# Editing a nanobody against an Hpt domain

The target is an Hpt domain-containing protein from Lachnospiraceae; the sequence shown may be just one domain of it.

Target sequence: MDFLEAMQKIVPDVNRTLCRFSGNQKLWERFVKKFGDDPSYSDLGKAVEENDEEGIERMAHTLKGVAANMGFDPLSEACAKLVSAVRSKKTEEYAEDWTVIQEQHGKIMDVIKDL

The binder is a 115-residue nanobody, with residues numbered sequentially along the chain rather than by an antibody scheme.

Starting design: EVQLVESGGGLVQAGESLRLSCAASGSSIEDKIVGWYRQPPGKQREGVAAILTPSLTWYAESVKGRFAISKANAKNTVYLQMNSLRPEDTAVYYCKVNVDDVDYWGQGTQVTVSS

Co-folded model of the target and the binder:
């Protein structure tokens, strides 16, 4: 699958994202291929499992930034929701917010695993 | 306004090391991709390295294994450690960050490597 064709499935605004990389598609592709190796997703899951609120906020904030830079806006927005819930002490929202993050992350990983 | 200031350039002999700094102000670079670029004498500007997180970095083939990019979020600063320098590394080195779809560049710092 062509890289840009794959990105059309999971990046709402491909052109804006490519401009963020100064038109360097190879740089964007390199970071996307390494996205699954970034520890912020797995560390976030661990923090949720342990009910570590500081860890949840830190890791969700990190993953939000990583996702935003790659153009994965739905995942970034899902992470932002969880960050907001932790800062507002809305502990009843953590599990649902984490579920949405897992769903969005899974969609991305399904597309990029064969690149 | 976003500003980047490079420092650490100078004249060194082949095989020596230099550490460049890129200090940012006007925006946090924690969640931003920061790149190092260079312009050799009489040539076009070319990418050298880029960083988003410690696990999401990129290097041009010509510098891989010799240069290391890092980010100190507490100092809002990105570094480029340049080891085993060669005369062909002679260039003006620039840092760049994209903030809200606008590229910001530093003024550049001269690195000269004598044989």
């Amino acid at each position: 699958m062509d890289f840009l064709e794959a990105m059309q499935k999971i990046v709402p605004d491909v052109n804006r994202t490519l401009c963020r990389f100064s038109g360097n598609q190879k740089l964007w592709e390199r970071f996307v291929k390494k996205f699954g190796d970034d520890p912020s997703y797995s560390d976030l899951g661990k923090a949720v499992e342990e009910n570590d609120e500081e860890g949840i906020e830190r890791m969700a904030h990190t993953l939000k930034g990583v996702a935003a830079n790659m153009g994965f806006d739905p995942l970034s927005e899902a992470c932002a929701k969880l960050v907001s819930a932790v800062r507002s002490k809305k502990t009843e929202e953590y599990a649902e917010d984490w579920t949405v993050i897992q769903e969005q992350h899974g969609k991305i990983m399904d597309v990029i695993k064969d690149l | 306004e976003v500003q980047l200031v490079e420092s650490g350039g100078g004249l060194v002999q082949a095989g020596e090391s230099l550490r460049l700094s890129c200090a940012a102000s006007g925006s946090s670079i924690e969640d931003k991709i920061v790149g190092w670029y260079r312009q050799p004498p009489g040539k076009q500007r070319e990418g050298v390295a880029a960083i988003l997180t410690p696990s999401l970095t990129w290097y041009a083939e010509s510098v891989k294994g010799r240069f290391a990019i890092s980010k100190a979020n507490a100092k809002n600063t990105v570094y480029l450690q340049m080891n085993s320098l060669r005369p062909e590394d002679t260039a003006v080195y620039y840092c760049k960050v994209n903030v809200d779809d606008v590229d910001y560049w530093g003024q550049g710092t001269q690195v000269t490597v004598s044989s």

The site is mostly helical. The target presents hydrophobic side chains (F21, L27, F31, V66, M70), positive charges (R16, R20, R30, K34) and polar or acidic groups (S22, D38, N69). All structures and outcomes here are model predictions, untested by experiment.

Each mutant is compared with the parent, the best design so far. Edits always refer to binder residues.

## T57Q

Carrying T57Q, the binder forms a predicted interaction that roughly matches the parent's. In CDR2, threonine only grazes the target's F31 and K34, and so does glutamine. The longer polar side chain finds no new partner, and T57 stays.

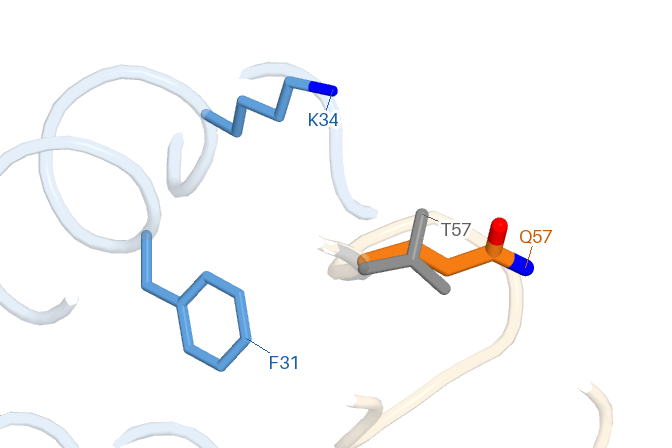
T57Q beside the target's F31 and K34, with the old side chain gray, the new one orange and target residues blue. Dashes in these pictures mark polar contacts in a single prediction; the discussion ignores those that don't recur across predictions.

## K96Y

Once K96Y is introduced, the nanobody is expected to bind more weakly. K96, in CDR3, hydrogen-bonds to the target's S22, whereas tyrosine merely rests against it. Ring packing seems a poor substitute for a bond to this small polar residue, so lysine is kept.

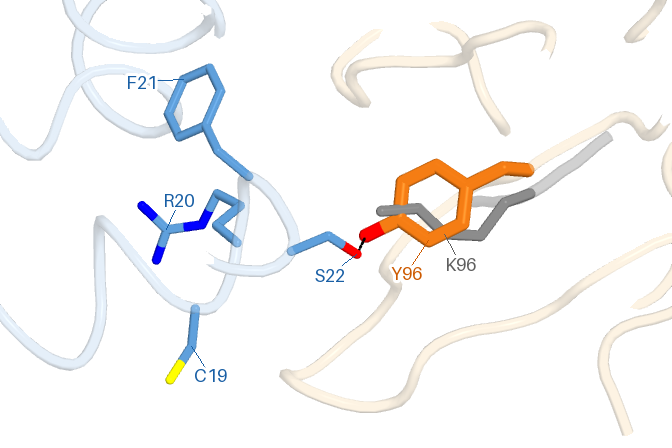
K96Y with the target's C19, R20, F21 and S22.

## L52Y

Versus the parent, the L52Y mutant is predicted to be a far weaker binder. L52, in CDR2, lies against the target's V66 and N69. With tyrosine, the complex cannot be modelled reliably, so the new contacts are unknown. The ring may be too large for the space, and L52 remains.

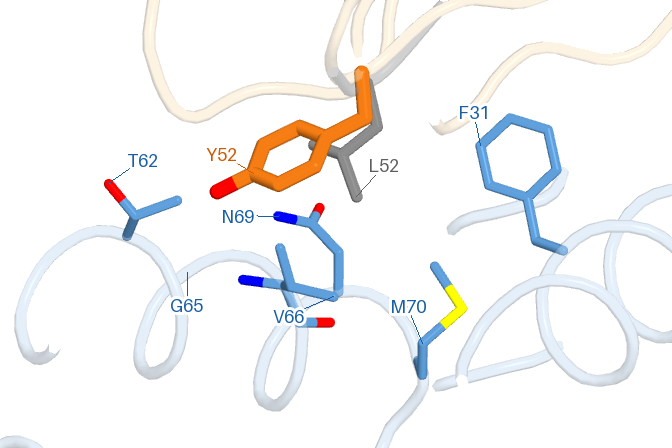
L52Y with the target's F31, T62, G65, V66, N69 and M70.

## T57I

With T57I present, the binder's modelled hold on the target is about the same. Isoleucine, like threonine, just brushes the target's F31 and K34. Neither a polar nor a hydrophobic replacement matters much, suggesting that this side chain contributes little. The parent stands.

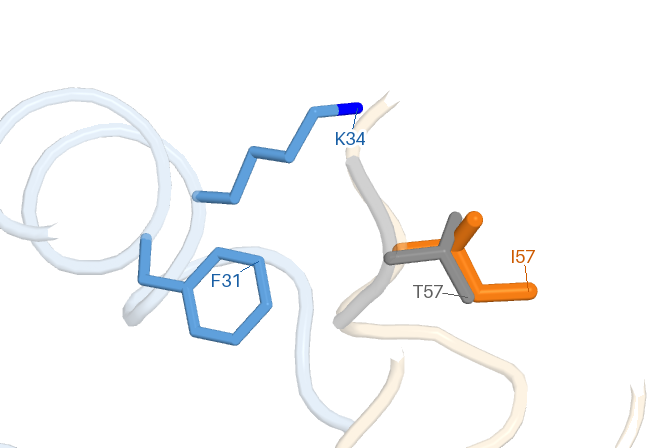
T57I near the target's F31 and K34.

## T53M

Carrying T53M, the binder is computed to interact about as strongly as the parent. CDR2's T53 hydrogen-bonds to the target's D38; methionine gives up that bond and packs against the target's T62 and V66. The binder's S55 also gains packing with target D38, and its D101 a salt bridge with target R20. These gains may offset the loss, but the edit is not adopted.

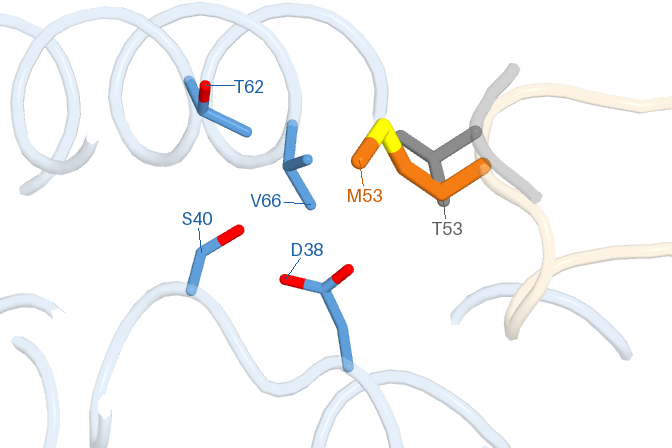
T53M among the target's D38, S40, T62 and V66.

## T53F

Once T53F is introduced, predicted binding weakens. The hydrogen bond to the target's D38 goes again, and phenylalanine packs only against the target's V66. A rigid ring apparently recovers less than flexible methionine does, and threonine is retained.

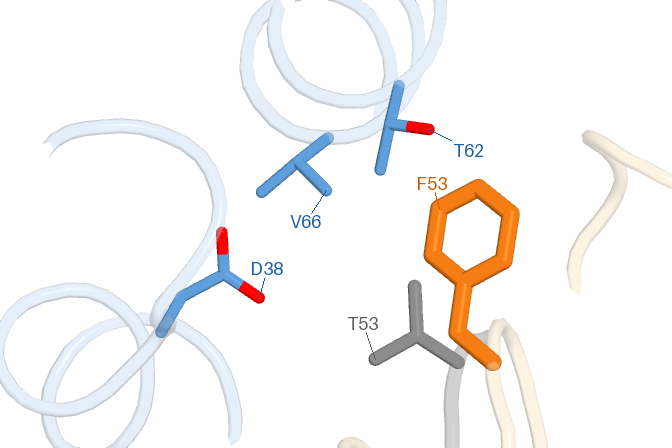
T53F with the target's D38, T62 and V66.

## T53S

Versus the parent, the T53S mutant is probably the weaker binder. Serine keeps a hydroxyl, yet it hardly reaches the target's D38, to which threonine bonds. Threonine's methyl group may help orient the hydroxyl. The starting design is still the parent.

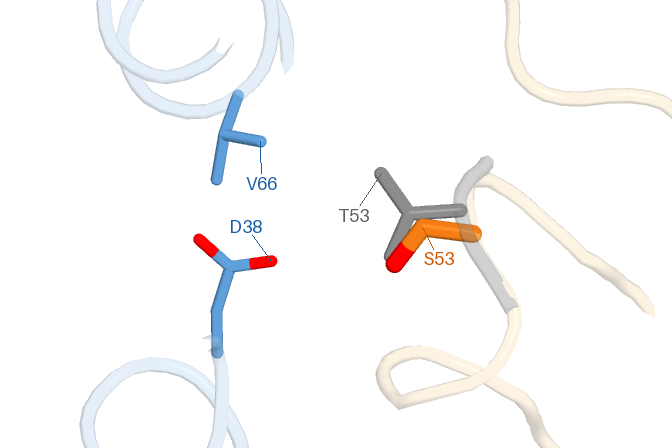
T53S beside the target's D38 and V66.

## L56I

With L56I present, the binder's hold is predicted to tighten. In CDR2, leucine packs against the target's K34 and V66, while isoleucine meets its F31, K34, D38 and M70. The binder's L52 also gains contact with target F31.

The two side chains are the same size, but isoleucine branches closer to the backbone. That shape seems to fit the hydrophobic patch better. This mutant becomes the parent.

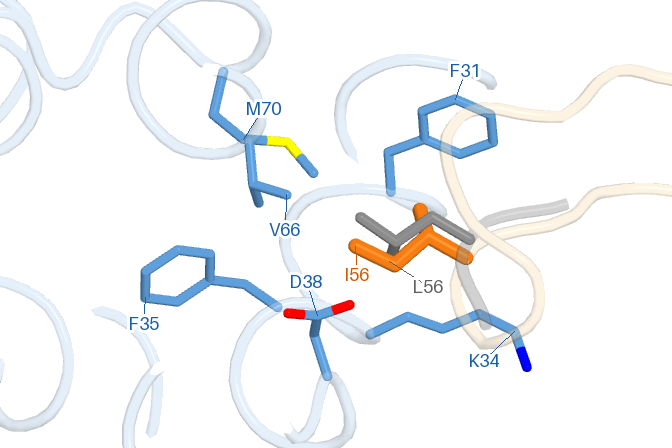
L56I among the target's F31, K34, F35, D38, V66 and M70.

## T53S on the L56I parent

Carrying T53S, the binder forms a weaker predicted interaction than its new parent. Here serine preserves the hydrogen bond to the target's D38, so the listed contacts do not explain the drop. Making that bond is evidently not enough to match threonine, which stays.

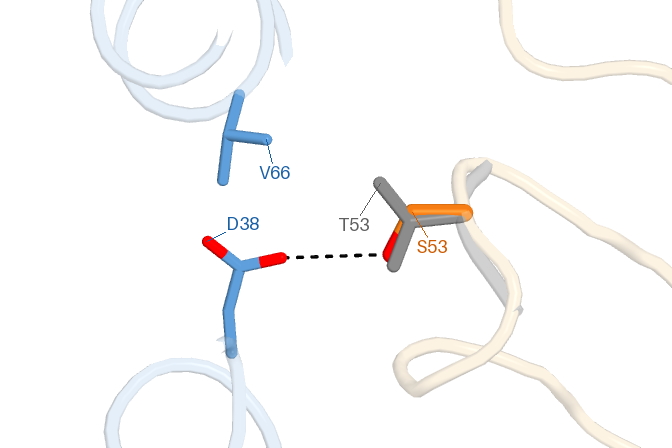
T53S on the L56I parent, with the target's D38 and V66.

## D103L

Once D103L is introduced, the nanobody becomes a weaker binder in the model. D103, in CDR3, hydrogen-bonds to the target's S22. Leucine has no polar side-chain atoms and makes only glancing contact. As with K96Y, losing a partner for this serine appears costly, and the edit is dropped.

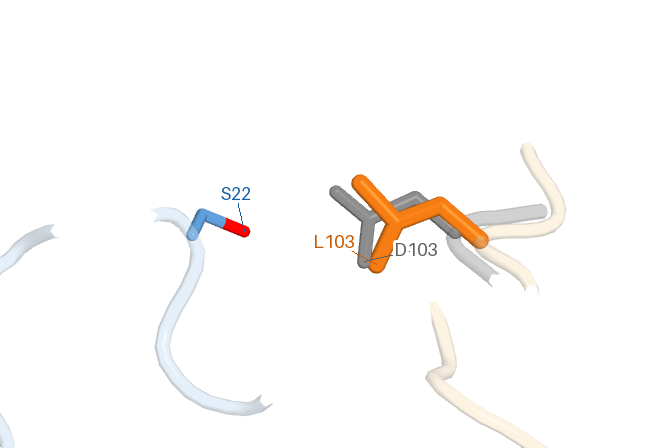
D103L next to the target's S22.

## A50G

Versus the parent, the A50G mutant is expected to bind less well. In CDR2, alanine's methyl group sits against the target's L27 and F31; glycine leaves only a faint contact with the latter.

Nearby contacts shift too. The binder's I56 gains target V66 and its W58 gains target F31, but its L52 loses target F31 and its S55 no longer bonds to target D38. The methyl probably both fills space and steadies the loop, so A50 is kept.

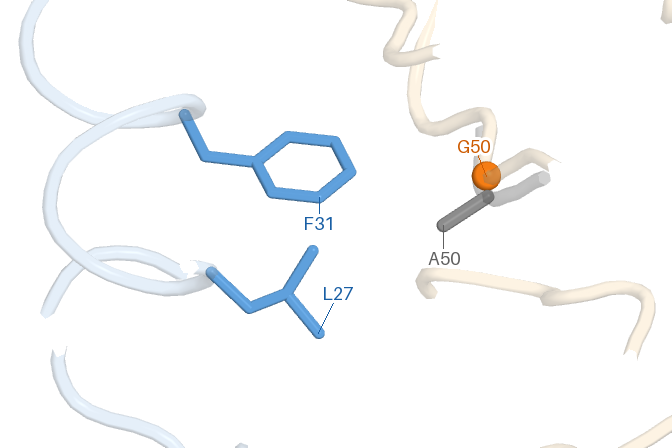
A50G with the target's L27 and F31.

## I33F

With I33F present, the predicted hold loosens greatly. I33, in CDR1, packs against the target's F21, F31 and N69. Phenylalanine keeps the first two but trades N69 for L27.

The binder's I56 and W58 pick up target V66 and F31, respectively. However, its A50 loses target L27, its L52 loses target F31 and its I56 loses target K34. The larger ring seems to displace well-fitted neighbours, and isoleucine remains.

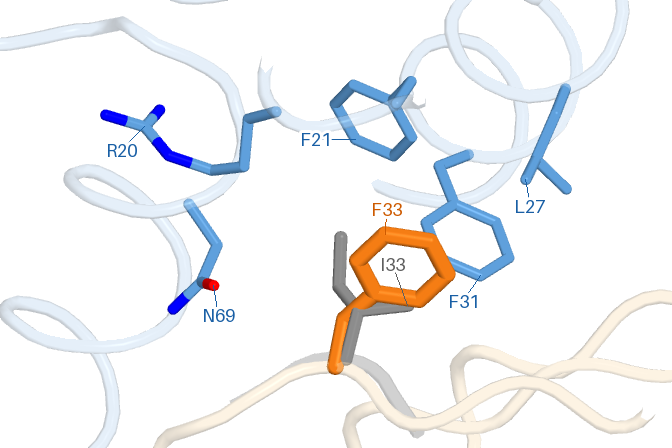
I33F among the target's R20, F21, L27, F31 and N69.

## W58D

Carrying W58D, the binder forms a stronger predicted interaction than the parent. In CDR2, tryptophan lies against the target's L27 and R30. Aspartate keeps both contacts, adds the target's F31 and forms a salt bridge with its R30. The binder's T57 also gains a backbone hydrogen bond to target K34.

A small acid probably suits this positively charged edge better than a bulky ring, and may let the neighbouring backbone settle closer. L56I/W58D is now the parent.

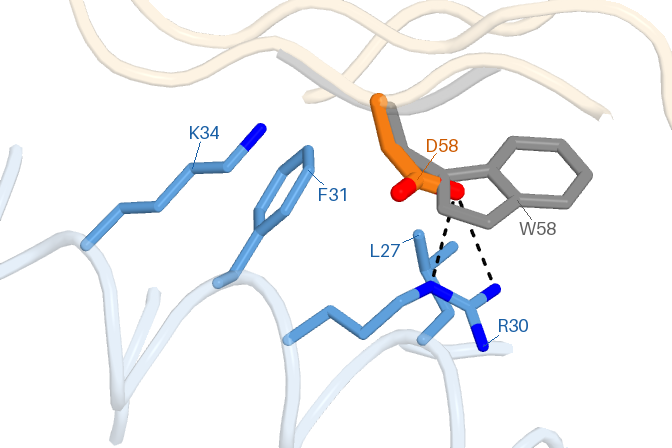
W58D with the target's L27, R30, F31 and K34.

## D58Y

Once D58Y is introduced, computed binding weakens. Tyrosine packs against the target's L27 and R30, as tryptophan did, but loses aspartate's salt bridge and its contact with target F31. Both aromatics trail aspartate, which supports a preference for negative charge, small size or both. D58 stays.

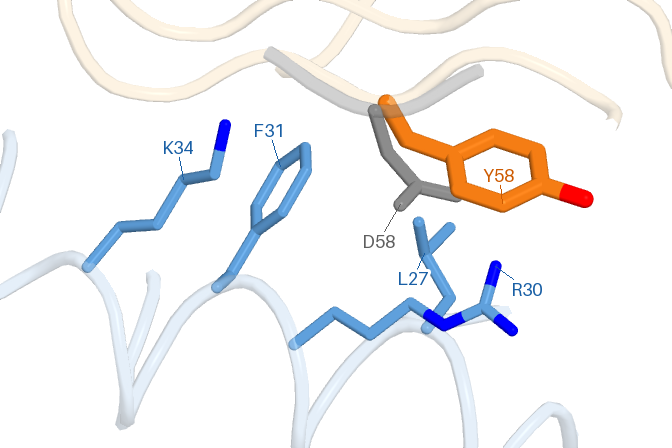
D58Y with the target's L27, R30, F31 and K34.

## T53S on the L56I/W58D parent

Versus this parent, the T53S mutant is probably the weaker binder. Threonine's hydrogen bond to the target's D38 dwindles to a slight touch. Serine falls short in every background tried, with or without that bond, and T53 is retained.

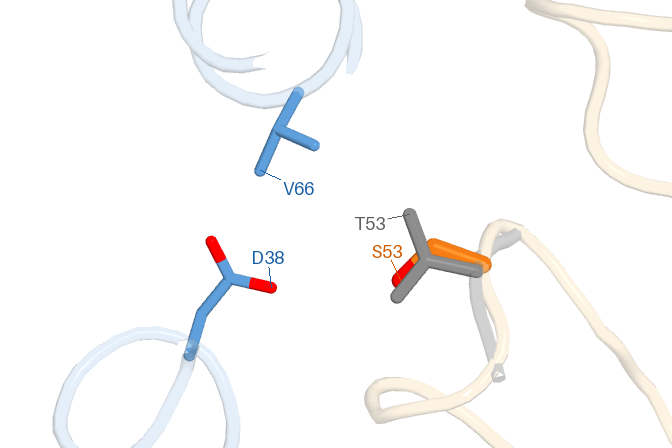
T53S on the L56I/W58D parent, beside the target's D38 and V66.

## D31F

With D31F present, the binder's predicted hold is essentially unchanged. This CDR1 position hydrogen-bonds to the target's N69 through the backbone, and the bond survives the swap. Phenylalanine adds packing against the target's H61, T62 and G65, while the binder's I33 loses contact with target N69. The changes may cancel, and the parent is kept.

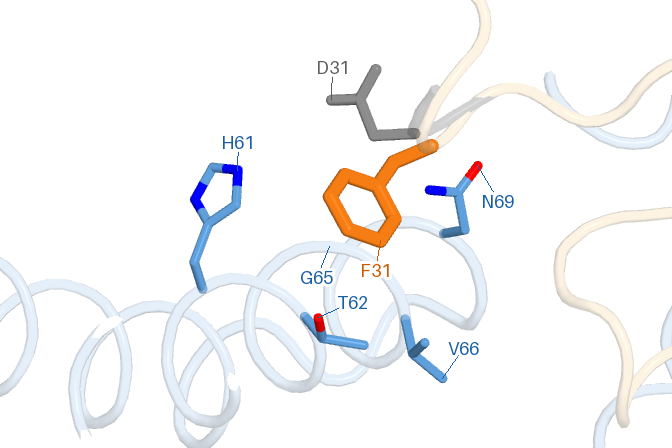
D31F with the target's H61, T62, G65, V66 and N69.

## The final design

The best design overall carries L56I/W58D. It is predicted to bind far better than the starting design, with a confidently modelled interface.

Final sequence: EVQLVESGGGLVQAGESLRLSCAASGSSIEDKIVGWYRQPPGKQREGVAAILTPSITDYAESVKGRFAISKANAKNTVYLQMNSLRPEDTAVYYCKVNVDDVDYWGQGTQVTVSS

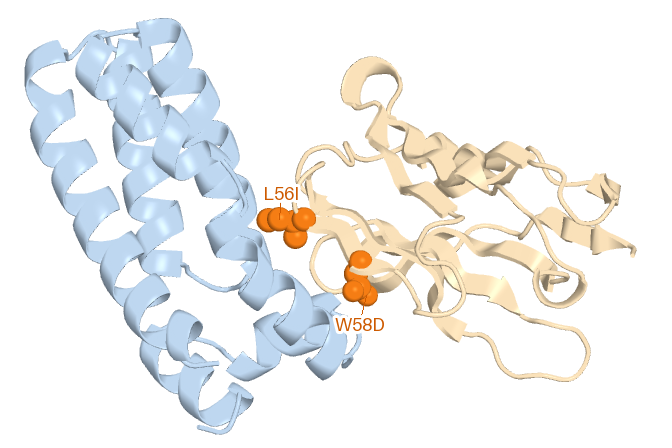
The final complex, with the target pale blue, the binder pale orange and the side chains changed by L56I/W58D as orange spheres.

## What this target wants from a binder

The predictions favor closely fitted aliphatic side chains at the centre. The binder's I33, A50, L52 and I56 all meet the target's F31 and together cover its F21, L27, V66 and M70. Shape appears to matter more than bulk: isoleucine is preferred to leucine at 56, while aromatics at 33 or 52 and glycine at 50 are best avoided.

Around that centre, the predictions favor polar partners. Binder position 58 wants aspartate, facing the target's R30, rather than a ring. The binder's K96 and D103 should keep their hydrogen bonds to the target's S22. Position 53, facing target D38, suits threonine and tolerates methionine, but not serine or phenylalanine.

The binder's S55, N98 and D101 also contact the target, at D38, R20 and R16 respectively, though no mutant tests them. Binder positions 31 and 57 bond through the backbone and look the most forgiving of side-chain changes.